The target is an AlpA family transcriptional regulator from Roseobacteraceae, possibly a single domain of the full protein. Its site combines a helical surface with neighbouring strands and loops.

Target sequence: MNSIHHTSKPWVDCPPSGRLLRPQEVFERTGLSRSQVYAMIADGNFPPFLKVSTRAAAMPEAWLECFVNDRAQAALMDIR

The starting binder is a 74-residue minibinder: GLSDEEIIEFLKKNFKEVSDEKLKEIKKLISKDIKLDVNNKDDAMEIIIYAVEYGLIDTREFKLLYKVIKEVFQ

Modelled complex:
């Protein structure tokens, strides 16, 4: 059985809570490059940034945590 | 590199399904102190990424522009 199918957007079920993360903090916390993060957003495989003011976008911390946890769970199941 | 007008016409020529409202939004992005020479995919991507990070376009607009830039610069 192929177990690669997490929900493609696990953050959809996560209420947006916690800090609002600016793009640089998202790159630092995940270790993904800026271009890679935006490529994944374009494909629907990463939580999107939301407009939070007239000149800024940010991501709810809970969405990033949900994404990271989902990836970690997938990796742990593959190890086993 | 490409001028603001060349970028707009380039996107317009290849953005056949994008409304005039979206083209005006793209023009506003280019006319705000974003002075990138857009003569390759990386420069075009930088413009739309900047637009997302500064809240100038939403994720739906970003996905549309991203797809068209990829098709244009293949």
């Amino acid at each position: 059985m192929n177990s690669i199918h997490h929900t493609s957007k696990p953050w959809v079920d996560c209420p947006p809570s916690g800090r609002l993360l600016r793009p640089q903090e998202v790159f630092e916390r995940t270790g993904l490059s800026r271009s890679q993060v935006y490529a994944m957003i374009a494909d629907g495989n990463f939580p999107p940034f939301l407009k939070v003011s007239t000149r800024a976008a940010a991501m709810p911390e809970a969405w990033l945590e949900c994404f990271v946890n989902d990836r970690a769970q997938a990796a742990l199941m593959d190890i086993r | 590199g490409l001028s603001d007008e060349e970028i707009i016409e380039f996107l317009k020529k290849n953005f056949k399904e994008v409304s005039d409202e979206k083209l005006k939004e793209i023009k506003k992005l280019i006319s705000k102190d974003i002075k990138l020479d857009v003569n390759n995919k990386d420069d075009a991507m930088e413009i739309i990424i900047y637009a997302v990070e500064y809240g100038l376009i939403d994720t739906r607009e970003f996905k549309l522009l991203y797809k068209v830039i990829k098709e244009v610069f293949q």

Binder helices 3 and 4 face target residues that include Pro23, Arg34, Tyr38 and Ala42. All structures and binding effects described here are computed, not measured. Each round mutates the baseline, the best binder so far.

## Round 1

Following E9K/F15L/K63T, the target is predicted to be bound about as well as by the baseline, which is kept. In helix 4, Thr63 retains contact with target Ala42 and removes a positive charge near target Lys9, but binder Phe62 loses its own contact with Ala42. These effects may offset each other. Positions 9 and 15 make no lasting target contact.

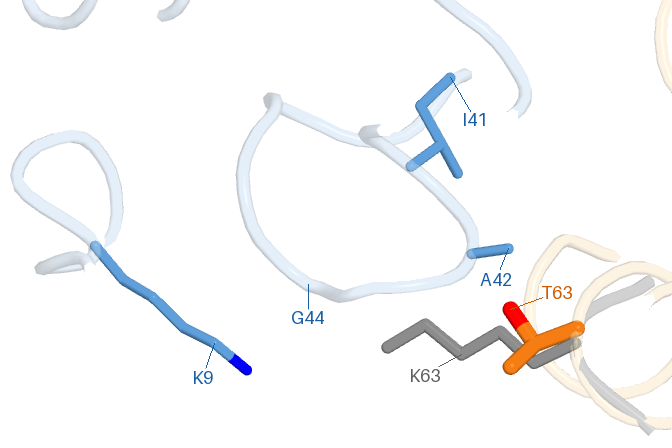
K63T near target Lys9 and Ala42, with the old side chain gray, the new one orange and target residues blue. Throughout, dashed lines are the polar contacts of just the one model drawn; the text follows the consensus of the predictions, so the two can differ.

## Round 2

The computed verdict on K16P/V52L is reduced binding. Leu52 in helix 3 rests against target Tyr38 as valine does, and loop position 16 stays off the target, so the contacts offer no explanation. Proline may unfavorably constrain its loop.

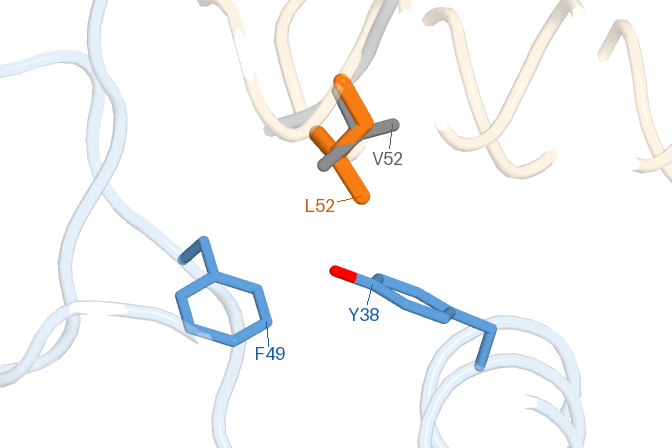
V52L beside target Tyr38 and Phe49.

## Round 3

The I34G/I49Y/Y50L mutant looks like an improvement in the predictions and becomes the baseline. In helix 3, Ile49 reaches only target Tyr38, whereas the broader Tyr49 also covers Arg34 and Ser35. This added surface plausibly helps, although the mutations are not separated. Position 50 still only grazes target Arg34, and binder position 34 remains off the interface. Binder Lys22 now approaches the like-charged target Lys51.

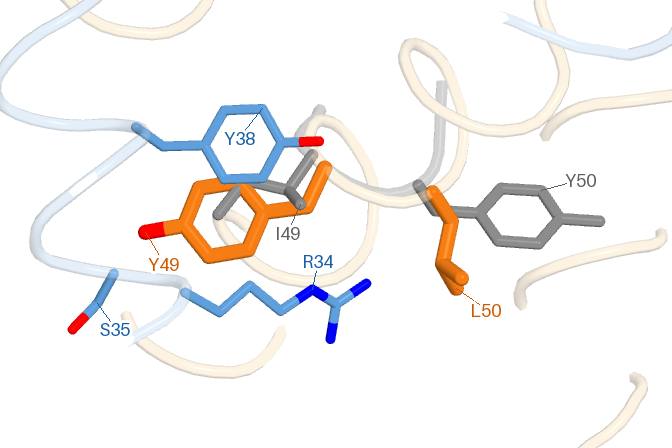
I49Y and Y50L with target Arg34, Ser35 and Tyr38.

## Round 4

With L2S/K63T included, the binder is expected to outbind the baseline, and both mutations are carried forward. Thr63 preserves the contact with target Ala42, Ser2 makes none, and binder Lys22 no longer sits near target Lys51. Less repulsion may contribute, but K63T brings no net gain in round 1, so its share is uncertain.

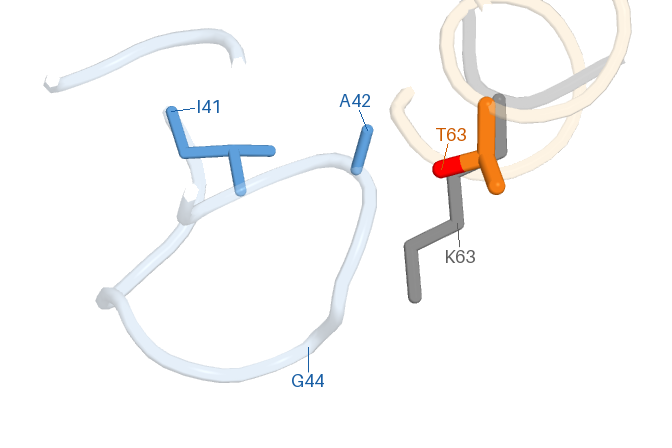
K63T beside target Ile41 and Ala42.

## Round 5

Following D4L/K16P/V52L, predicted binding falls below the baseline. Val52 here touches target Tyr38 and Phe49, while leucine keeps only Tyr38. Binder Tyr49 also loses target Ser35, and binder Phe62 loses target Ala42. Positions 4 and 16 lie off the interface. As in round 2, the proline and Leu52 arrive together, so either could be responsible.

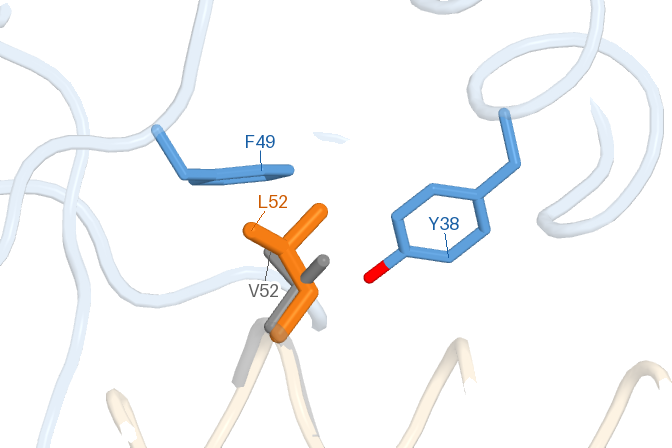
V52L with target Tyr38 and Phe49.

## Round 6

For E46D/Y66W, the computed verdict is weaker binding. Asp46 in helix 3 keeps the salt bridge to target Arg34, and Trp66 in helix 4 still covers target Ala39 and Ala42, but binder Tyr49 loses target Ser35. A shorter acid or a bulkier ring may shift the fit even though the general chemistry is preserved.

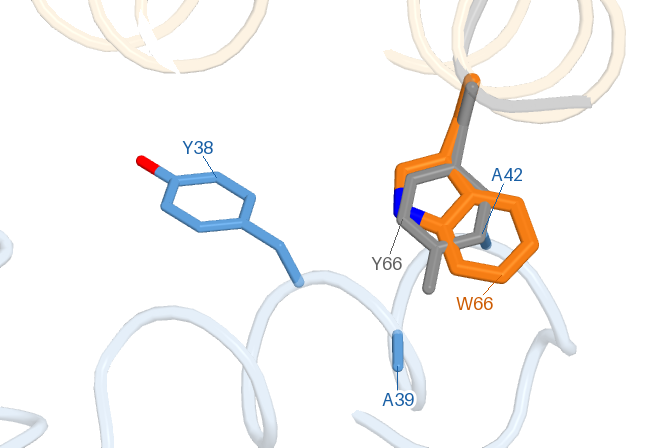
Y66W near target Tyr38, Ala39 and Ala42.

## Round 7

The S3Y/F15L/V52L mutant looks equivalent in modelled binding, and the baseline stands. Positions 3 and 15 stay off the target. The contacts lost in round 5 disappear again, while binder Glu25 gains a salt bridge to target Arg55, which may compensate. Leu52 thus appears tolerable in some settings, raising suspicion of K16P in the earlier declines.

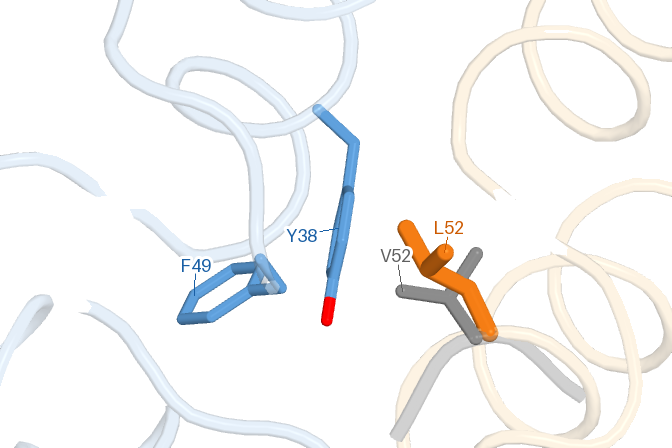
V52L next to target Tyr38 and Phe49.

## Round 8

Carrying Y49F/E53L/Y54F, the binder is expected to underperform the baseline by a wide margin. No reliable complex emerges, so interpretation rests on the original contacts. Glu53 in helix 3 forms a salt bridge with target Arg34 and a hydrogen bond with Tyr38, lies against Pro23, and bonds through its backbone to Arg22 and Ala57. Leucine cannot supply the polar side-chain interactions, making it the likeliest cause. The other mutations remove hydroxyls from Tyr49 and the peripheral Tyr54.

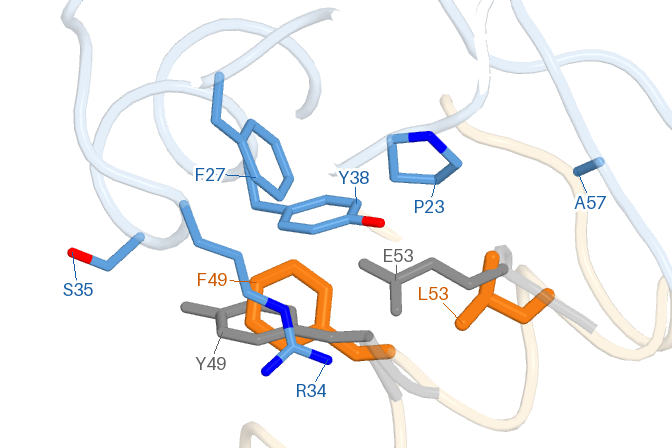
E53L and Y49F overlaid on the baseline pose, with target Pro23, Arg34, Ser35 and Tyr38.

## Round 9

Following E46Q/V52E/F62L, the target is predicted to be bound far less well, with no dependable placement of the binder. Gln46 lacks the charge that pairs with target Arg34, and Glu52 brings an acid to the contact with target Tyr38 and Phe49. In helix 4, Leu62 replaces a ring that spans target Tyr38, Ile41 and Ala42. Any of these could be costly.

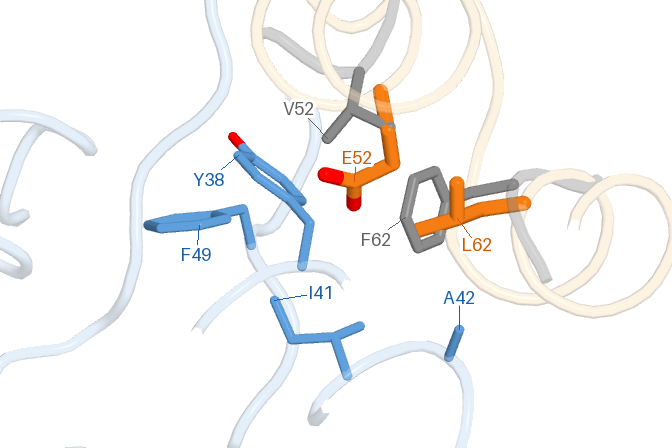
V52E and F62L with target Tyr38, Ile41, Ala42 and Phe49.

## Round 10

The computed verdict on E46Q/G55S/F62L is sharply reduced binding, again without a well-defined complex. Gly55 lies in a loop that skims target Lys51 and Arg55 through Ala57, where a side chain may be hard to accommodate. E46Q and F62L recur from round 9, suggesting that the lost charge, the lost ring or both matter.

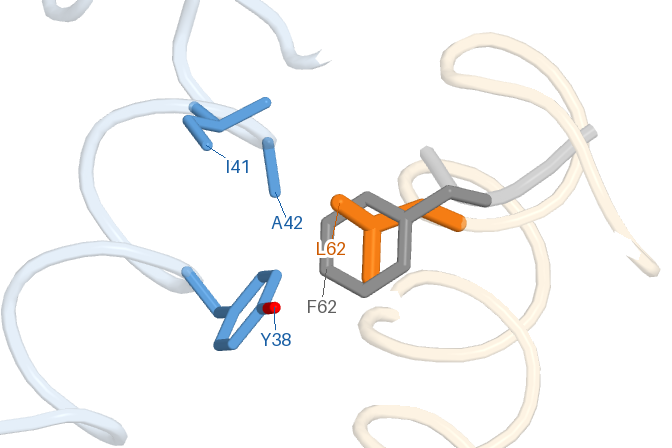
F62L beside target Tyr38, Ile41 and Ala42.

## Round 11

The Y49D/T63R/Y66F mutant looks like a large step backward in the predictions, and its docking is unresolved. Asp49 might seem a suitable partner for target Arg34, but it gives up the ring that covers Arg34, Ser35 and Tyr38. Arg63 restores a long cation by target Ala42, and Phe66 drops a hydroxyl. Their separate costs are unknown.

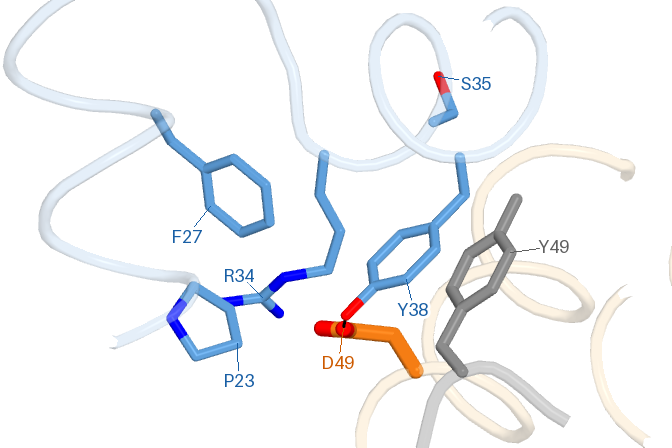
Y49D near target Arg34, Ser35 and Tyr38.

## Round 12

With G1M/T63K included, the binder is expected to underperform the baseline. Met1 makes no stable target contact. Lys63 still touches target Ala42 but again lies near target Lys9. Together with rounds 1 and 4, this suggests a context-dependent preference for a neutral residue here.

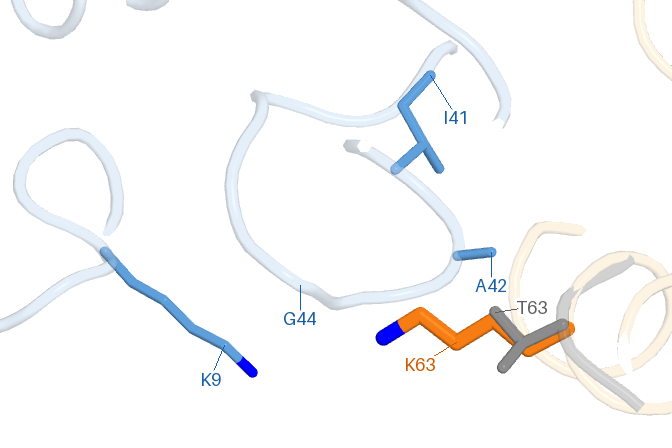
T63K with target Lys9 and Ala42.

## Round 13

Following E53K/G55D/F62M, predicted binding drops steeply and the binder has no trustworthy position. Lys53 reverses the charge facing target Arg34, probably turning attraction into repulsion. Asp55 adds bulk to the loop beside target Ala56, and flexible Met62 replaces the flat ring against target Tyr38 and Ile41.

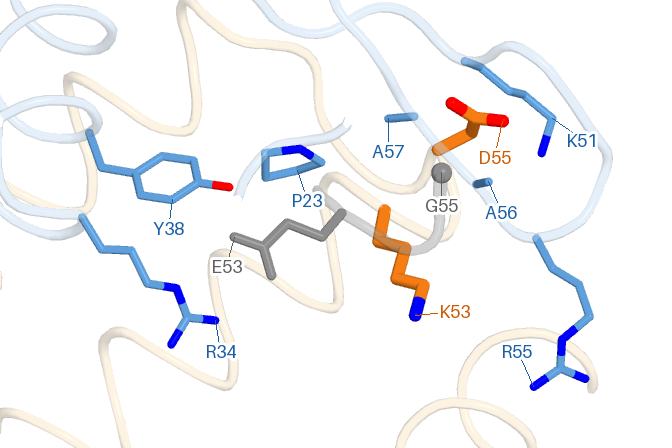
E53K and G55D overlaid on the baseline pose, with target Arg34, Tyr38, Lys51 and Arg55.

## Round 14

The computed verdict on K24E/V72K is improved binding, and this mutant becomes the baseline. Neither position 24 in helix 2 nor position 72 in helix 4 holds a target contact before or after mutation. The contacts therefore leave the gain unexplained, although an effect on the binder's own fold is possible.

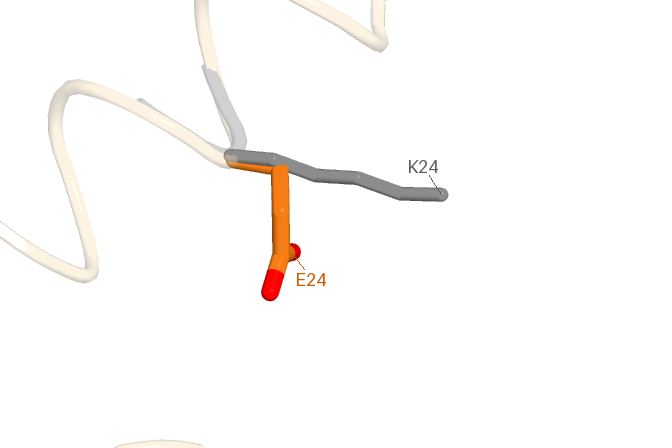
K24E, with no target residue close enough to be drawn.

## Round 15

The E53Y/F62L mutant looks like a major setback in modelled binding, yielding no credible complex. Tyrosine can hydrogen-bond, but it is bulkier than Glu53 and cannot form the salt bridge to target Arg34. Leu62 simultaneously removes an aromatic partner of target Tyr38, so both helices may lose their grip.

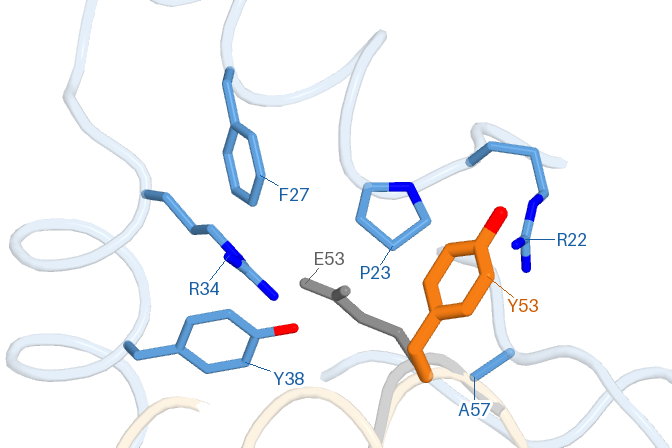
E53Y overlaid on the baseline pose, with target Pro23, Arg34 and Tyr38.

## Round 16

Carrying L50N/Y66V, the binder is expected to fall far short of the baseline. Asn50 gains a hydrogen bond to target Arg34, which leucine only brushes. However, the small Val66 keeps target Ala42 while losing Ala39, and binder Thr63 loses Ala42. Reduced coverage of these alanines probably outweighs the new bond, although Asn50 could carry its own cost.

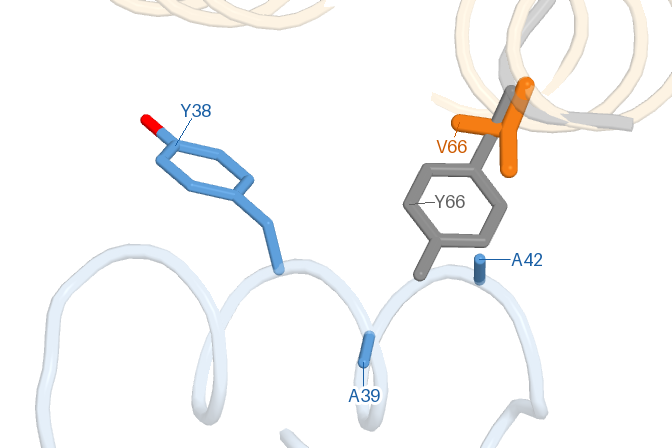
Y66V near target Ala39 and Ala42.

## Round 17

Following E46K/E53Y, the target is predicted to be bound much more weakly, with no clear binding geometry. Both glutamates that pair with target Arg34 are gone, and Lys46 puts a like charge in place of one. The result is consistent with a need for acidic partners at this arginine.

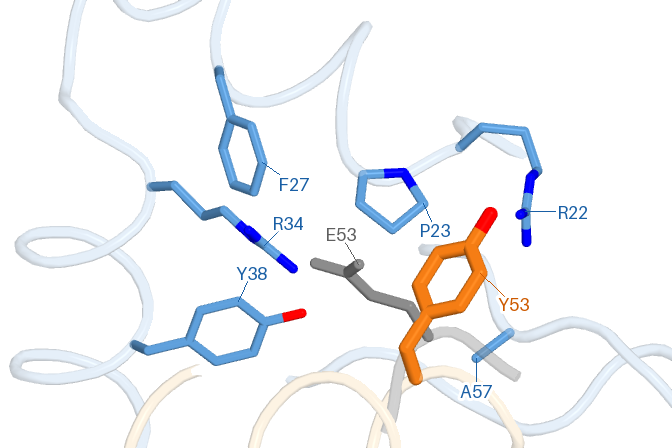
E53Y overlaid on the baseline pose, among target Arg22, Pro23, Arg34 and Tyr38.

## What the target wants

The best design is the round 14 mutant, which carries L2S/K24E/I34G/I49Y/Y50L/K63T/V72K. It has a confidently modelled interface and is predicted to bind far better than the starting binder.

Final sequence: GSSDEEIIEFLKKNFKEVSDEKLEEIKKLISKDGKLDVNNKDDAMEIIYLAVEYGLIDTREFTLLYKVIKEKFQ

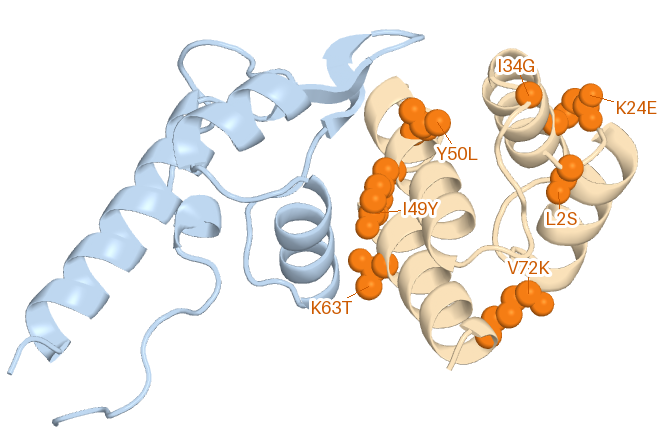
The final complex, with the target pale blue, the binder pale orange and side chains that differ from the start as orange spheres.

The predictions favor glutamates at binder positions 46 and 53 to pair with target Arg34, with Glu53 also hydrogen-bonding to target Tyr38. Around that tyrosine they favor broad rings at binder Tyr49 and Phe62 and a compact hydrophobe at Val52. Target Ala39 and Ala42 appear best covered by binder Tyr66, with a small neutral residue such as Thr63 alongside. Binder Gly55 offers a backbone hydrogen bond to target Lys51, and binder Thr59 rests against target Pro48.

The predictions disfavor variants that remove or reverse the charges facing target Arg34, replace the interface rings with non-aromatic side chains, enlarge binder Gly55, put a cation at binder position 63 or place proline at position 16. Because every round combines mutations, each of these preferences remains an inference.